Engineer: The target is the putative regulatory protein ATW55_06850 from Bacillota.

Target sequence: MNDRLIDLGYGSYVASSRILAIVNPESAPIKRLIQDAREQMKLIDATFGKKTRAVIMADSGHVILAAIEPEAVTARATQDPDKDVHKAQEAGN

Starting antibody Fv, with heavy (HC) and light (LC) chains each numbered sequentially: VH: QVQLQESGPGLVAPSQSLSITCTVSGFSLTKSLINWVRQPPGKGLEWLGMIEGDGDTEYNSALKSRLSISKDNSKSQVFLKMNSLHTDDTARYYCAREYDIGMDYWGQGTTLTVSS VL: DIVLTQSPASLSASVGETVTITCRASGNFGDSLAWYQQKQGKSPQLLVYYADLRADGVPSRFSGSGSGTQYSLKINSLQPEDFGSYYCQHDSRDPVTFGGGTKLEIK

A model of the two together, with the target as the first chain:
């Protein structure tokens, strides 16, 4: 499988290829988006009772709430662990 | 149905310690953020602290040395403890759930009087 | 810590009047500002969150506005049941604080 799972913490993961946007929750339009998703049963709360730090919009129309910063989600989405692992293995040879 | 209910000792002497229990129903503490807020008679609201679903806590910086918040998820209870009470700690104490949109559910509050 | 300063501390108005309560912050914390109504002898109730979104069941005569360090709660066409105290509150990643409150008395 070429798609990476991004660790959101607390046992939750999201497929990197399914993310359309990662946004800051601290704006009124985004908060309205969250409430609309809740009413349509398309809200996935992955915060596990911690404050929401990032809002992830998936291509399925689901909205995912995460307790890690948008910058952390972005960094994990763009990290290529196969590239880093491969370089480390070559250096160890 | 979401409910929160505070219970405490009512009257405590100065220099003693306070323990107030917030009993919740209709939701899980492992997935919820609970705030503690107090209100002295005739005065405004003062945030005391919070406990997150995983047990992490934050406290009002002015009161942090005297406060401890903990919970028992299996009993659906959150505990507020405050040491070294003064008469200025006389107030109504509330627990309130926060879920994305502020403190949307509050208990009825319980009154603490600190008096000799 | 961010200090929230509400004004006025108290006001009186007649039924049918429009009033505005302000909340000024000592620093910028984003728009995670809430307004609460507390009727005498009752627990606070959420009116507005994220500066301008009304909570479920809140009448449309209540409206929040503002950004940065300046926020307002406007109550159009006051009703007798609007008597009570109003508090602003920020809910950013800093420790939570409340404004000092505004007591609204109906003539």
């Amino acid at each position: 499988m070429n798609d990476r799972l991004i660790d959101l913490g607390y046992g939750s993961y999201v497929a990197s290829s399914r993310i359309l946007a990662i946004v800051n929750p601290e704006s009124a339009p985004i908060k309205r988006l969250i409430q609309d998703a809740r009413e349509q049963m398309k809200l996935i709360d992955a915060t596990f009772g911690k404050k929401t730090r990032a809002v992830i919009m998936a291509d399925s129309g689901h909205v995912i709430l995460a307790a890690i910063e948008p910058e952390a989600v972005t960094a994990r989405a763009t990290q290529d662990p196969d590239k880093d692992v491969h370089k480390a293995q070559e250096a160890g040879n | 149905q979401v409910q929160l209910q505070e219970s405490g000792p009512g009257l405590v002497a100065p220099s003693q310690s306070l323990s107030i229990t917030c009993t919740v129903s209709g939701f899980s503490l492992t997935k919820s953020l609970i705030n503690w807020v107090r209100q002295p008679p005739g005065k405004g609201l003062e945030w005391l602290g919070m406990i997150e679903g995983d047990g992490d806590t934050e406290y009002n910086s002015a009161l942090k040395s005297r406060l401890s918040i903990s919970k028992d998820n299996s009993k659906s209870q959150v505990f507020l403890k405050m040491n070294s009470l003064h008469t200025d700690d006389t107030a109504r104490y509330y627990c309130a759930r926060e879920y994305d949109i502020g403190m949307d559910y509050w208990g009825q509050g319980t009154t603490l009087t600190v008096s000799s | 810590d961010i200090v929230l300063t509400q004004s006025p501390a108290s006001l009186s108005a007649s039924v049918g009047e429009t009033v505005t309560i302000t909340c000024r912050a000592s620093g910028n914390f984003g728009d995670s500002l809430a307004w609460y109504q507390q009727k005498q002898g009752k627990s606070p109730q959420l009116l507005v969150y994220y500066a301008d979104l009304r909570a479920d069941g809140v009448p449309s005569r209540f409206s929040g506005s503002g950004s940065g360090t300046q926020y307002s709660l406007k109550i159009n066409s006051l009703q007798p049941e609007d008597f009570g105290s109003y508090y602003c509150q920020h809910d950013s990643r800093d420790p939570v604080t409340f404004g000092g409150g505004t007591k609204l008395e109906i003539k």

Analyst: Every structure and binding outcome here comes from computation rather than experiment.

Engineer: The first trial is LC R93L, in CDR-L3. What happens?

Analyst: It is predicted to be neutral, so the starting design remains the reference. LC Arg93 forms a salt bridge with target Glu69 but sits near the like-charged target Arg53. Leucine only grazes this surface, and losing an attraction together with a repulsion may even out. HC Asp100 also loses its hydrogen bond to target Thr52.

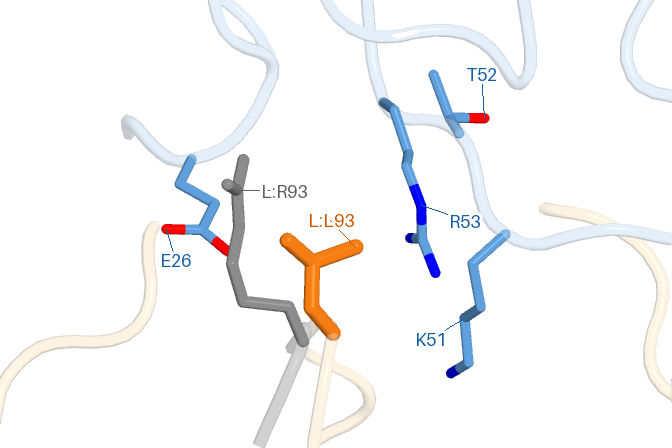
LC R93L beside target Glu26, Lys51, Thr52 and Arg53, with the old side chain gray, the new one orange and target residues blue. These views use one predicted model apiece and draw its polar contacts as dashes; the text follows the consensus of the predictions, so the two can differ.

Engineer: What about HC K31N, in CDR-H1?

Analyst: It ranks higher and becomes the reference. Asparagine rests against target Phe48, as lysine does, and adds a backbone-to-backbone hydrogen bond with target Gly49. The shorter, uncharged side chain may let the two loops settle together.

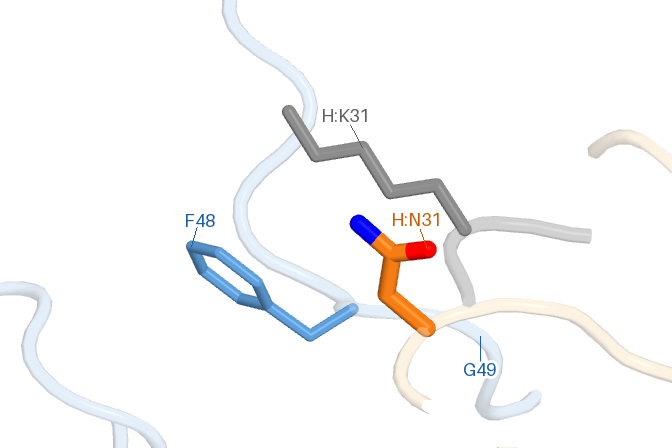
HC K31N with target Phe48 and Gly49.

Engineer: How do HC D54Y in CDR-H2 and LC S32W in CDR-L1 fare together?

Analyst: They are far inferior by the score, and the complex cannot be modelled reliably. In the reference, HC Asp54 pairs with target Lys50 and hydrogen-bonds to target Tyr10, while LC Ser32 hydrogen-bonds to target Lys31. Bulky rings may not fit these small polar sites, but neither swap can be blamed alone.

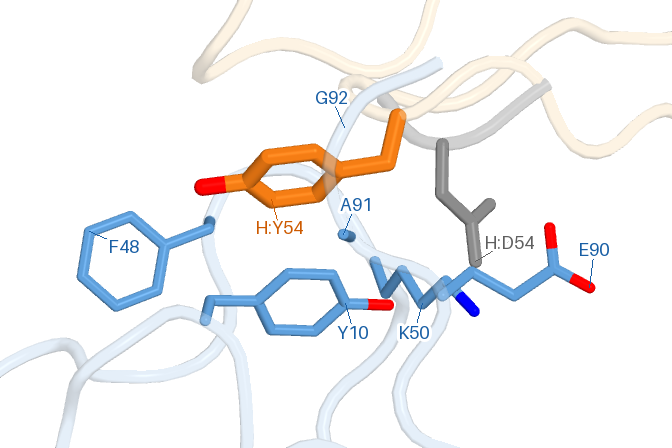
HC D54Y with target Tyr10, Phe48 and Lys50.

Engineer: And LC R93L again, now alongside HC Asn31?

Analyst: The ranking is about unchanged, and the swap is not kept. Here arginine only brushes target Glu26, whereas leucine lies against target Glu26, Lys51 and Arg53, with a hydrogen bond from its backbone to that glutamate. The added contacts bring no evident advantage.

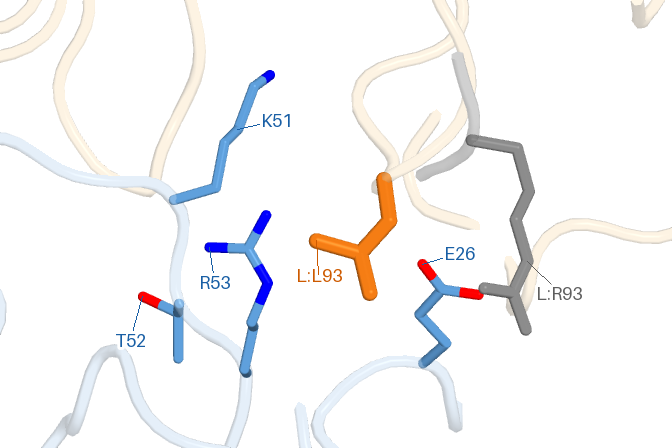
LC R93L among target Glu26, Lys51, Thr52 and Arg53.

Engineer: What does LC Y50Q do in CDR-L2?

Analyst: Predicted affinity decreases, so tyrosine stays. Both residues lie against target Lys31, but a broad ring probably covers the lysine's hydrocarbon stem better. Elsewhere, LC Arg93 gains a salt bridge to target Glu26, and HC Asp54 loses its packing against target Tyr10.

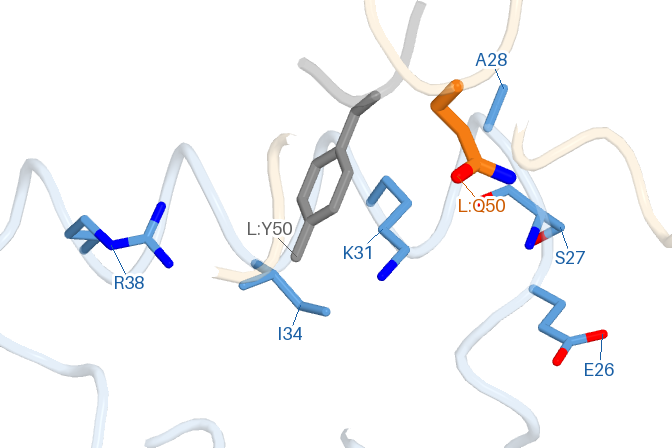
LC Y50Q near target Ala28, Lys31, Ile34 and Arg38.

Engineer: Next come LC G30R in CDR-L1 and LC V96I in CDR-L3.

Analyst: The pair ranks lower and is dropped. Arginine leans on target Glu26, which glycine only skims, while LC position 96 stays at the fringe of target Lys51. The salt bridge from HC Asp100 to target Arg38 disappears, as does the hydrogen bond from LC Ser32 to target Lys31. Such indirect losses may outweigh the new contact.

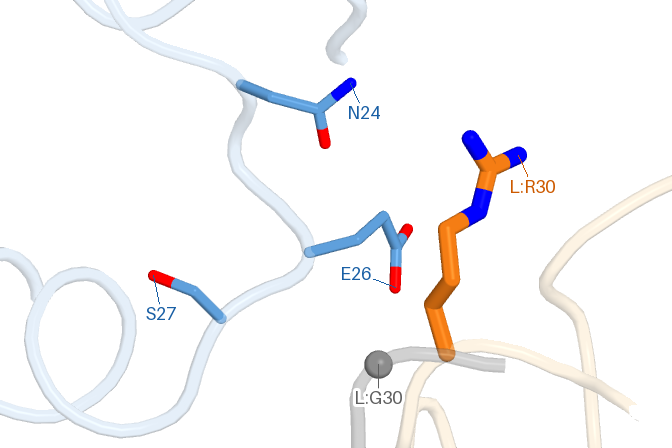
LC G30R with target Asn24, Glu26 and Ser27.

Engineer: What follows from LC S32E in CDR-L1 with the framework swap LC Y49N?

Analyst: They are predicted to be strongly deleterious, and no dependable pose emerges. The reference uses LC Ser32 and LC Tyr49 to hydrogen-bond to Lys31 and Gln35 on a target helix. Glutamate may be too long despite its complementary charge, or asparagine too short; this trial cannot separate them.

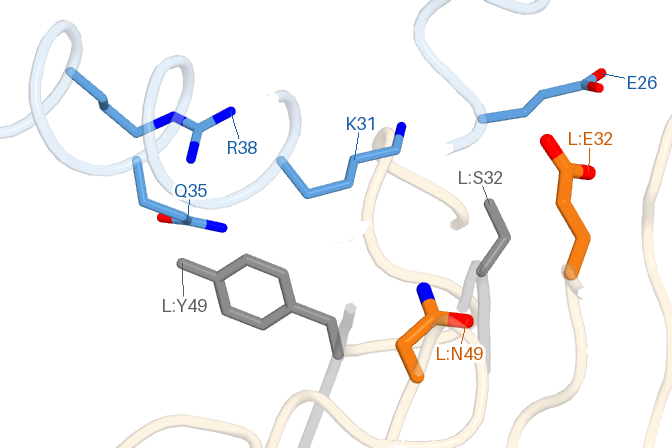
LC S32E and Y49N with target Glu26, Lys31, Gln35 and Arg38.

Engineer: How about HC N31I and L33S, both in CDR-H1?

Analyst: This design ranks far lower, and its placement on the target is uncertain. The swaps replace the asparagine that meets target Phe48 and Gly49 and the leucine that flanks target Lys51. Serine would offer that lysine less nonpolar cover, though the branched isoleucine could also disturb the loop.

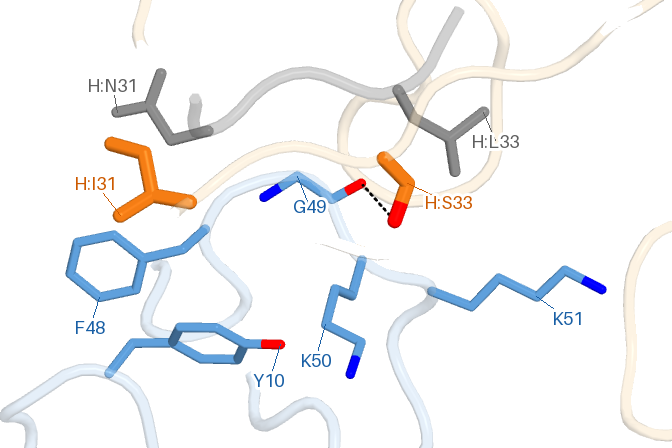
HC N31I and L33S beside target Phe48, Gly49, Lys50 and Lys51.

Engineer: And HC D100V in CDR-H3 with LC F29I in CDR-L1?

Analyst: The result is inferior by the score, so the reference holds. Valine touches target Leu65 but gives up aspartate's salt bridge to target Arg38. LC Ile29 loses a faint contact with target Glu26, and LC Asp56 comes near the like-charged target Glu39. Poorer charge matching is a plausible cause.

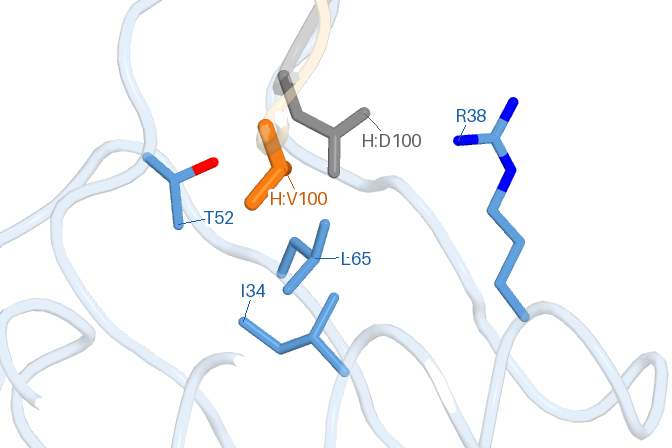
HC D100V with target Ile34, Arg38, Thr52 and Leu65.

Engineer: What comes of LC D31G in CDR-L1 plus LC L53Y in CDR-L2?

Analyst: Predicted affinity increases greatly, and both enter the reference. LC Tyr53 keeps leucine's contact with target Gln35 and adds packing and a hydrogen bond to target Arg32. Its ring and hydroxyl seem suited to these long polar side chains.

LC Gly31 gives up aspartate's contact with target Ala28, perhaps making room for its neighbours: LC Tyr50 now reaches target Ile34, and LC Arg93 engages target Glu26. The credit belongs to the pair.

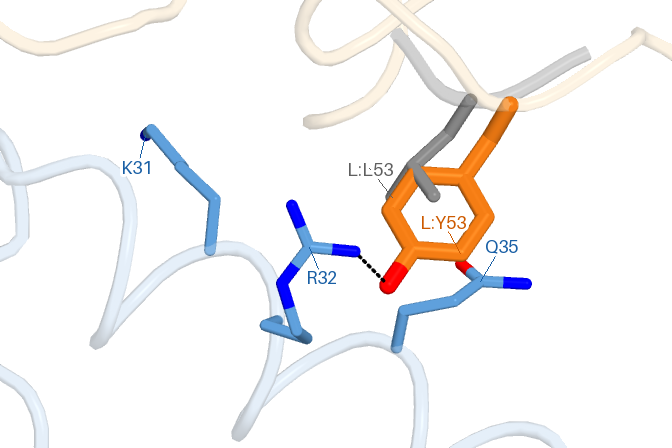
LC L53Y with target Lys31, Arg32 and Gln35.

Engineer: How does the framework swap LC Y49T do alone?

Analyst: It ranks far lower and is discarded. Tyrosine both lies against target Gln35 and hydrogen-bonds to it, while threonine makes no lasting contact, probably for lack of reach. Hydrogen bonds from HC Asn31 to target Gly49 and from LC Ser32 to target Lys31 also vanish, suggesting that this framework residue helps seat both chains.

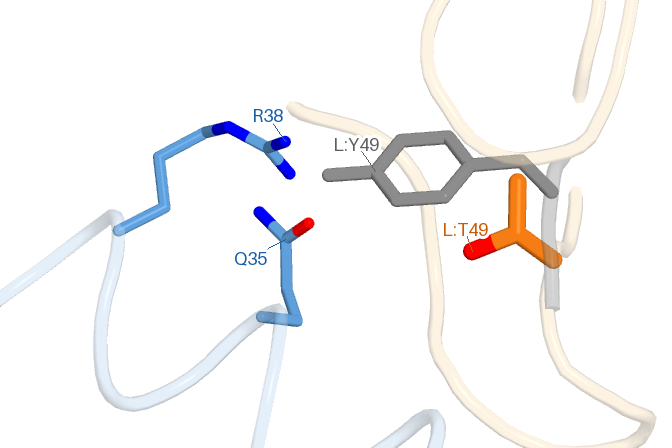
LC Y49T with target Gln35 and Arg38.

Engineer: Then HC E52Y in CDR-H2, together with LC F29L in CDR-L1?

Analyst: The combination is far inferior by the score, with no trustworthy docking arrangement. HC Glu52 forms a salt bridge with target Lys50 and hydrogen-bonds to the backbone of target Lys51, whereas LC Phe29 hardly meets the target. Losing the acid is the likelier cause, although it is not tested alone.

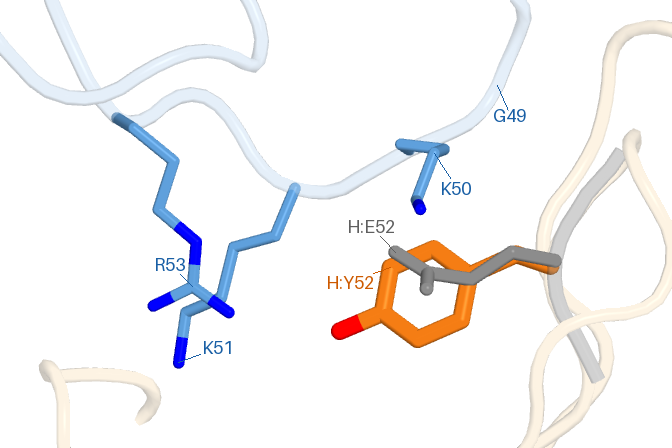
HC E52Y near target Gly49, Lys50, Lys51 and Arg53.

Engineer: What about HC T30S in CDR-H1, with HC Y99T and I101F in CDR-H3?

Analyst: They are predicted to be beneficial, and all three join the reference. Where isoleucine only skirts target Arg38, HC Phe101 nestles against target Ile34, Arg38 and Leu43. HC position 30 stays marginal, and HC position 99 has no stable contact either way. The ring filling a largely nonpolar patch is thus a reasonable explanation, though not an isolated one.

Nearby, HC Asp100 shifts its salt bridge from target Arg38 to target Lys31 and gains a hydrogen bond to target Thr52. LC Tyr49 replaces LC Tyr50 in hydrogen-bonding to target Arg38.

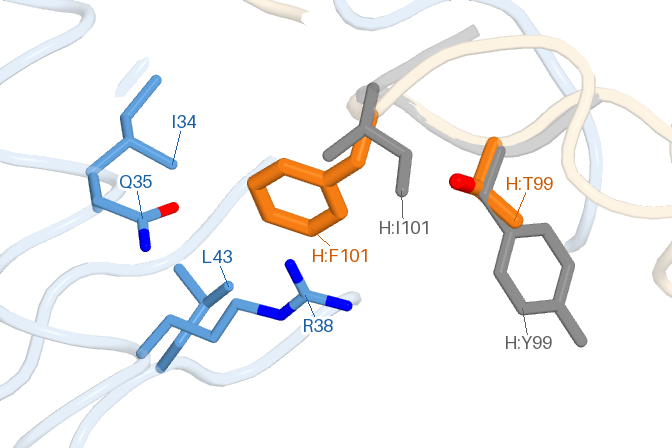
HC I101F and Y99T with target Ile34, Gln35, Arg38 and Leu43.

Engineer: How do HC S32P in CDR-H1 and HC D100K in CDR-H3 compare?

Analyst: Predicted affinity decreases sharply, and neither is kept. HC Lys100 finds hydrogen bonds to target Thr47 and the backbone of target Lys50, but forfeits the salt bridge to target Lys31. Proline loses a slight touch on target Gly49, and its neighbour HC Asn31 comes off target Phe48. Target Lys51 also exchanges HC Glu98 for LC Asp94 as a partner. Either a positive charge amid lysines or a stiffened loop could be responsible.

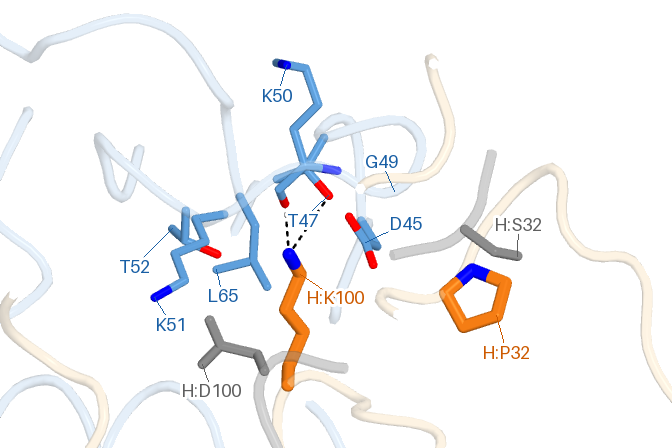
HC D100K and S32P with target Thr47, Gly49, Lys50, Thr52 and Leu65.

Engineer: What happens with LC Y50L in CDR-L2?

Analyst: It ranks lower than the reference. Leucine retains contact with target Lys31 and Gln35 but misses target Ile34, and HC Asp100 loses its salt bridge to target Lys31. Since glutamine also falls short here, the ring's size and shape appear to matter more than polarity or greasiness alone.

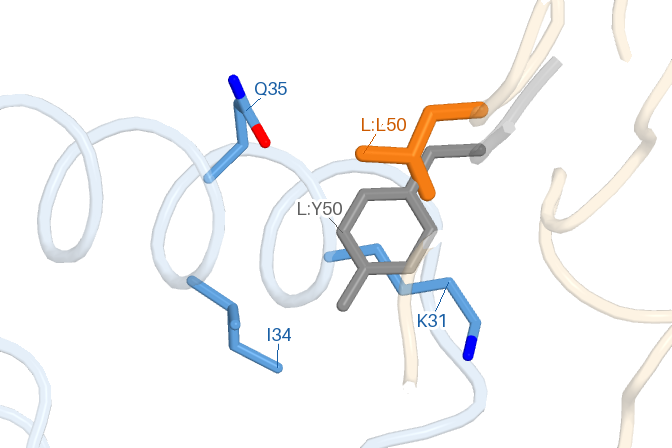
LC Y50L with target Lys31, Ile34 and Gln35.

Engineer: And HC D100T in CDR-H3 with LC Y50T in CDR-L2?

Analyst: Together they are predicted to be strongly deleterious. HC Thr100 offers target Lys31 only a backbone hydrogen bond in place of a salt bridge, and leaves target Thr52 and Leu65. LC Thr50 touches target Ala28 and Lys31 but no longer Ile34 or Gln35. HC Phe101 also slips off target Leu43. Lost charge and lost surface may both contribute.

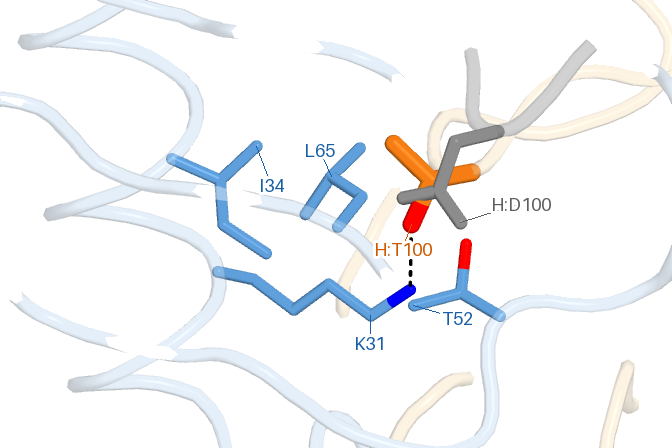
HC D100T with target Lys31, Ile34, Thr52 and Leu65.

Engineer: Which design is best overall?

Analyst: The one carrying HC T30S, K31N, Y99T and I101F with LC D31G and L53Y. It is far superior to the start by the score, and its interface is predicted with confidence.

Final sequence: VH: QVQLQESGPGLVAPSQSLSITCTVSGFSLSNSLINWVRQPPGKGLEWLGMIEGDGDTEYNSALKSRLSISKDNSKSQVFLKMNSLHTDDTARYYCARETDFGMDYWGQGTTLTVSS VL: DIVLTQSPASLSASVGETVTITCRASGNFGGSLAWYQQKQGKSPQLLVYYADYRADGVPSRFSGSGSGTQYSLKINSLQPEDFGSYYCQHDSRDPVTFGGGTKLEIK

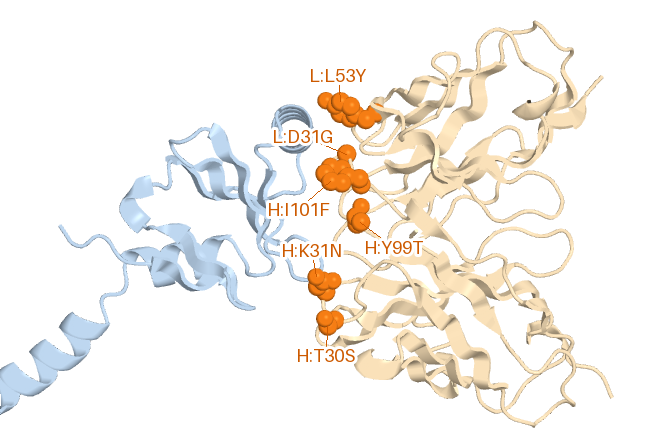
The whole final complex, with the target pale blue, the binder pale orange and side chains that differ from the start as orange spheres.

Engineer: So what does this target want from a binder?

Analyst: The predictions favor acids around its lysines: HC Glu52, Asp54 and Asp56 at target Lys50, HC Glu98 and LC Asp91 at target Lys51, and HC Asp100 at target Lys31. HC Leu33 and Met50 give target Lys51 nonpolar cover, while HC Asn31 and Gly53 pair backbones with target Gly49.

Along the target helix from Lys31 to Arg38, they favor aromatic rings at LC Tyr49, Tyr50 and Tyr53 and HC Phe101, with small residues at LC positions 30 to 32. LC position 93 tolerates either arginine or leucine.

They disfavor shrinking LC Tyr49 or Tyr50, as single swaps show. They also argue against replacing the acids at HC positions 52, 54 and 100 or enlarging LC Ser32, though that evidence comes only from combined swaps.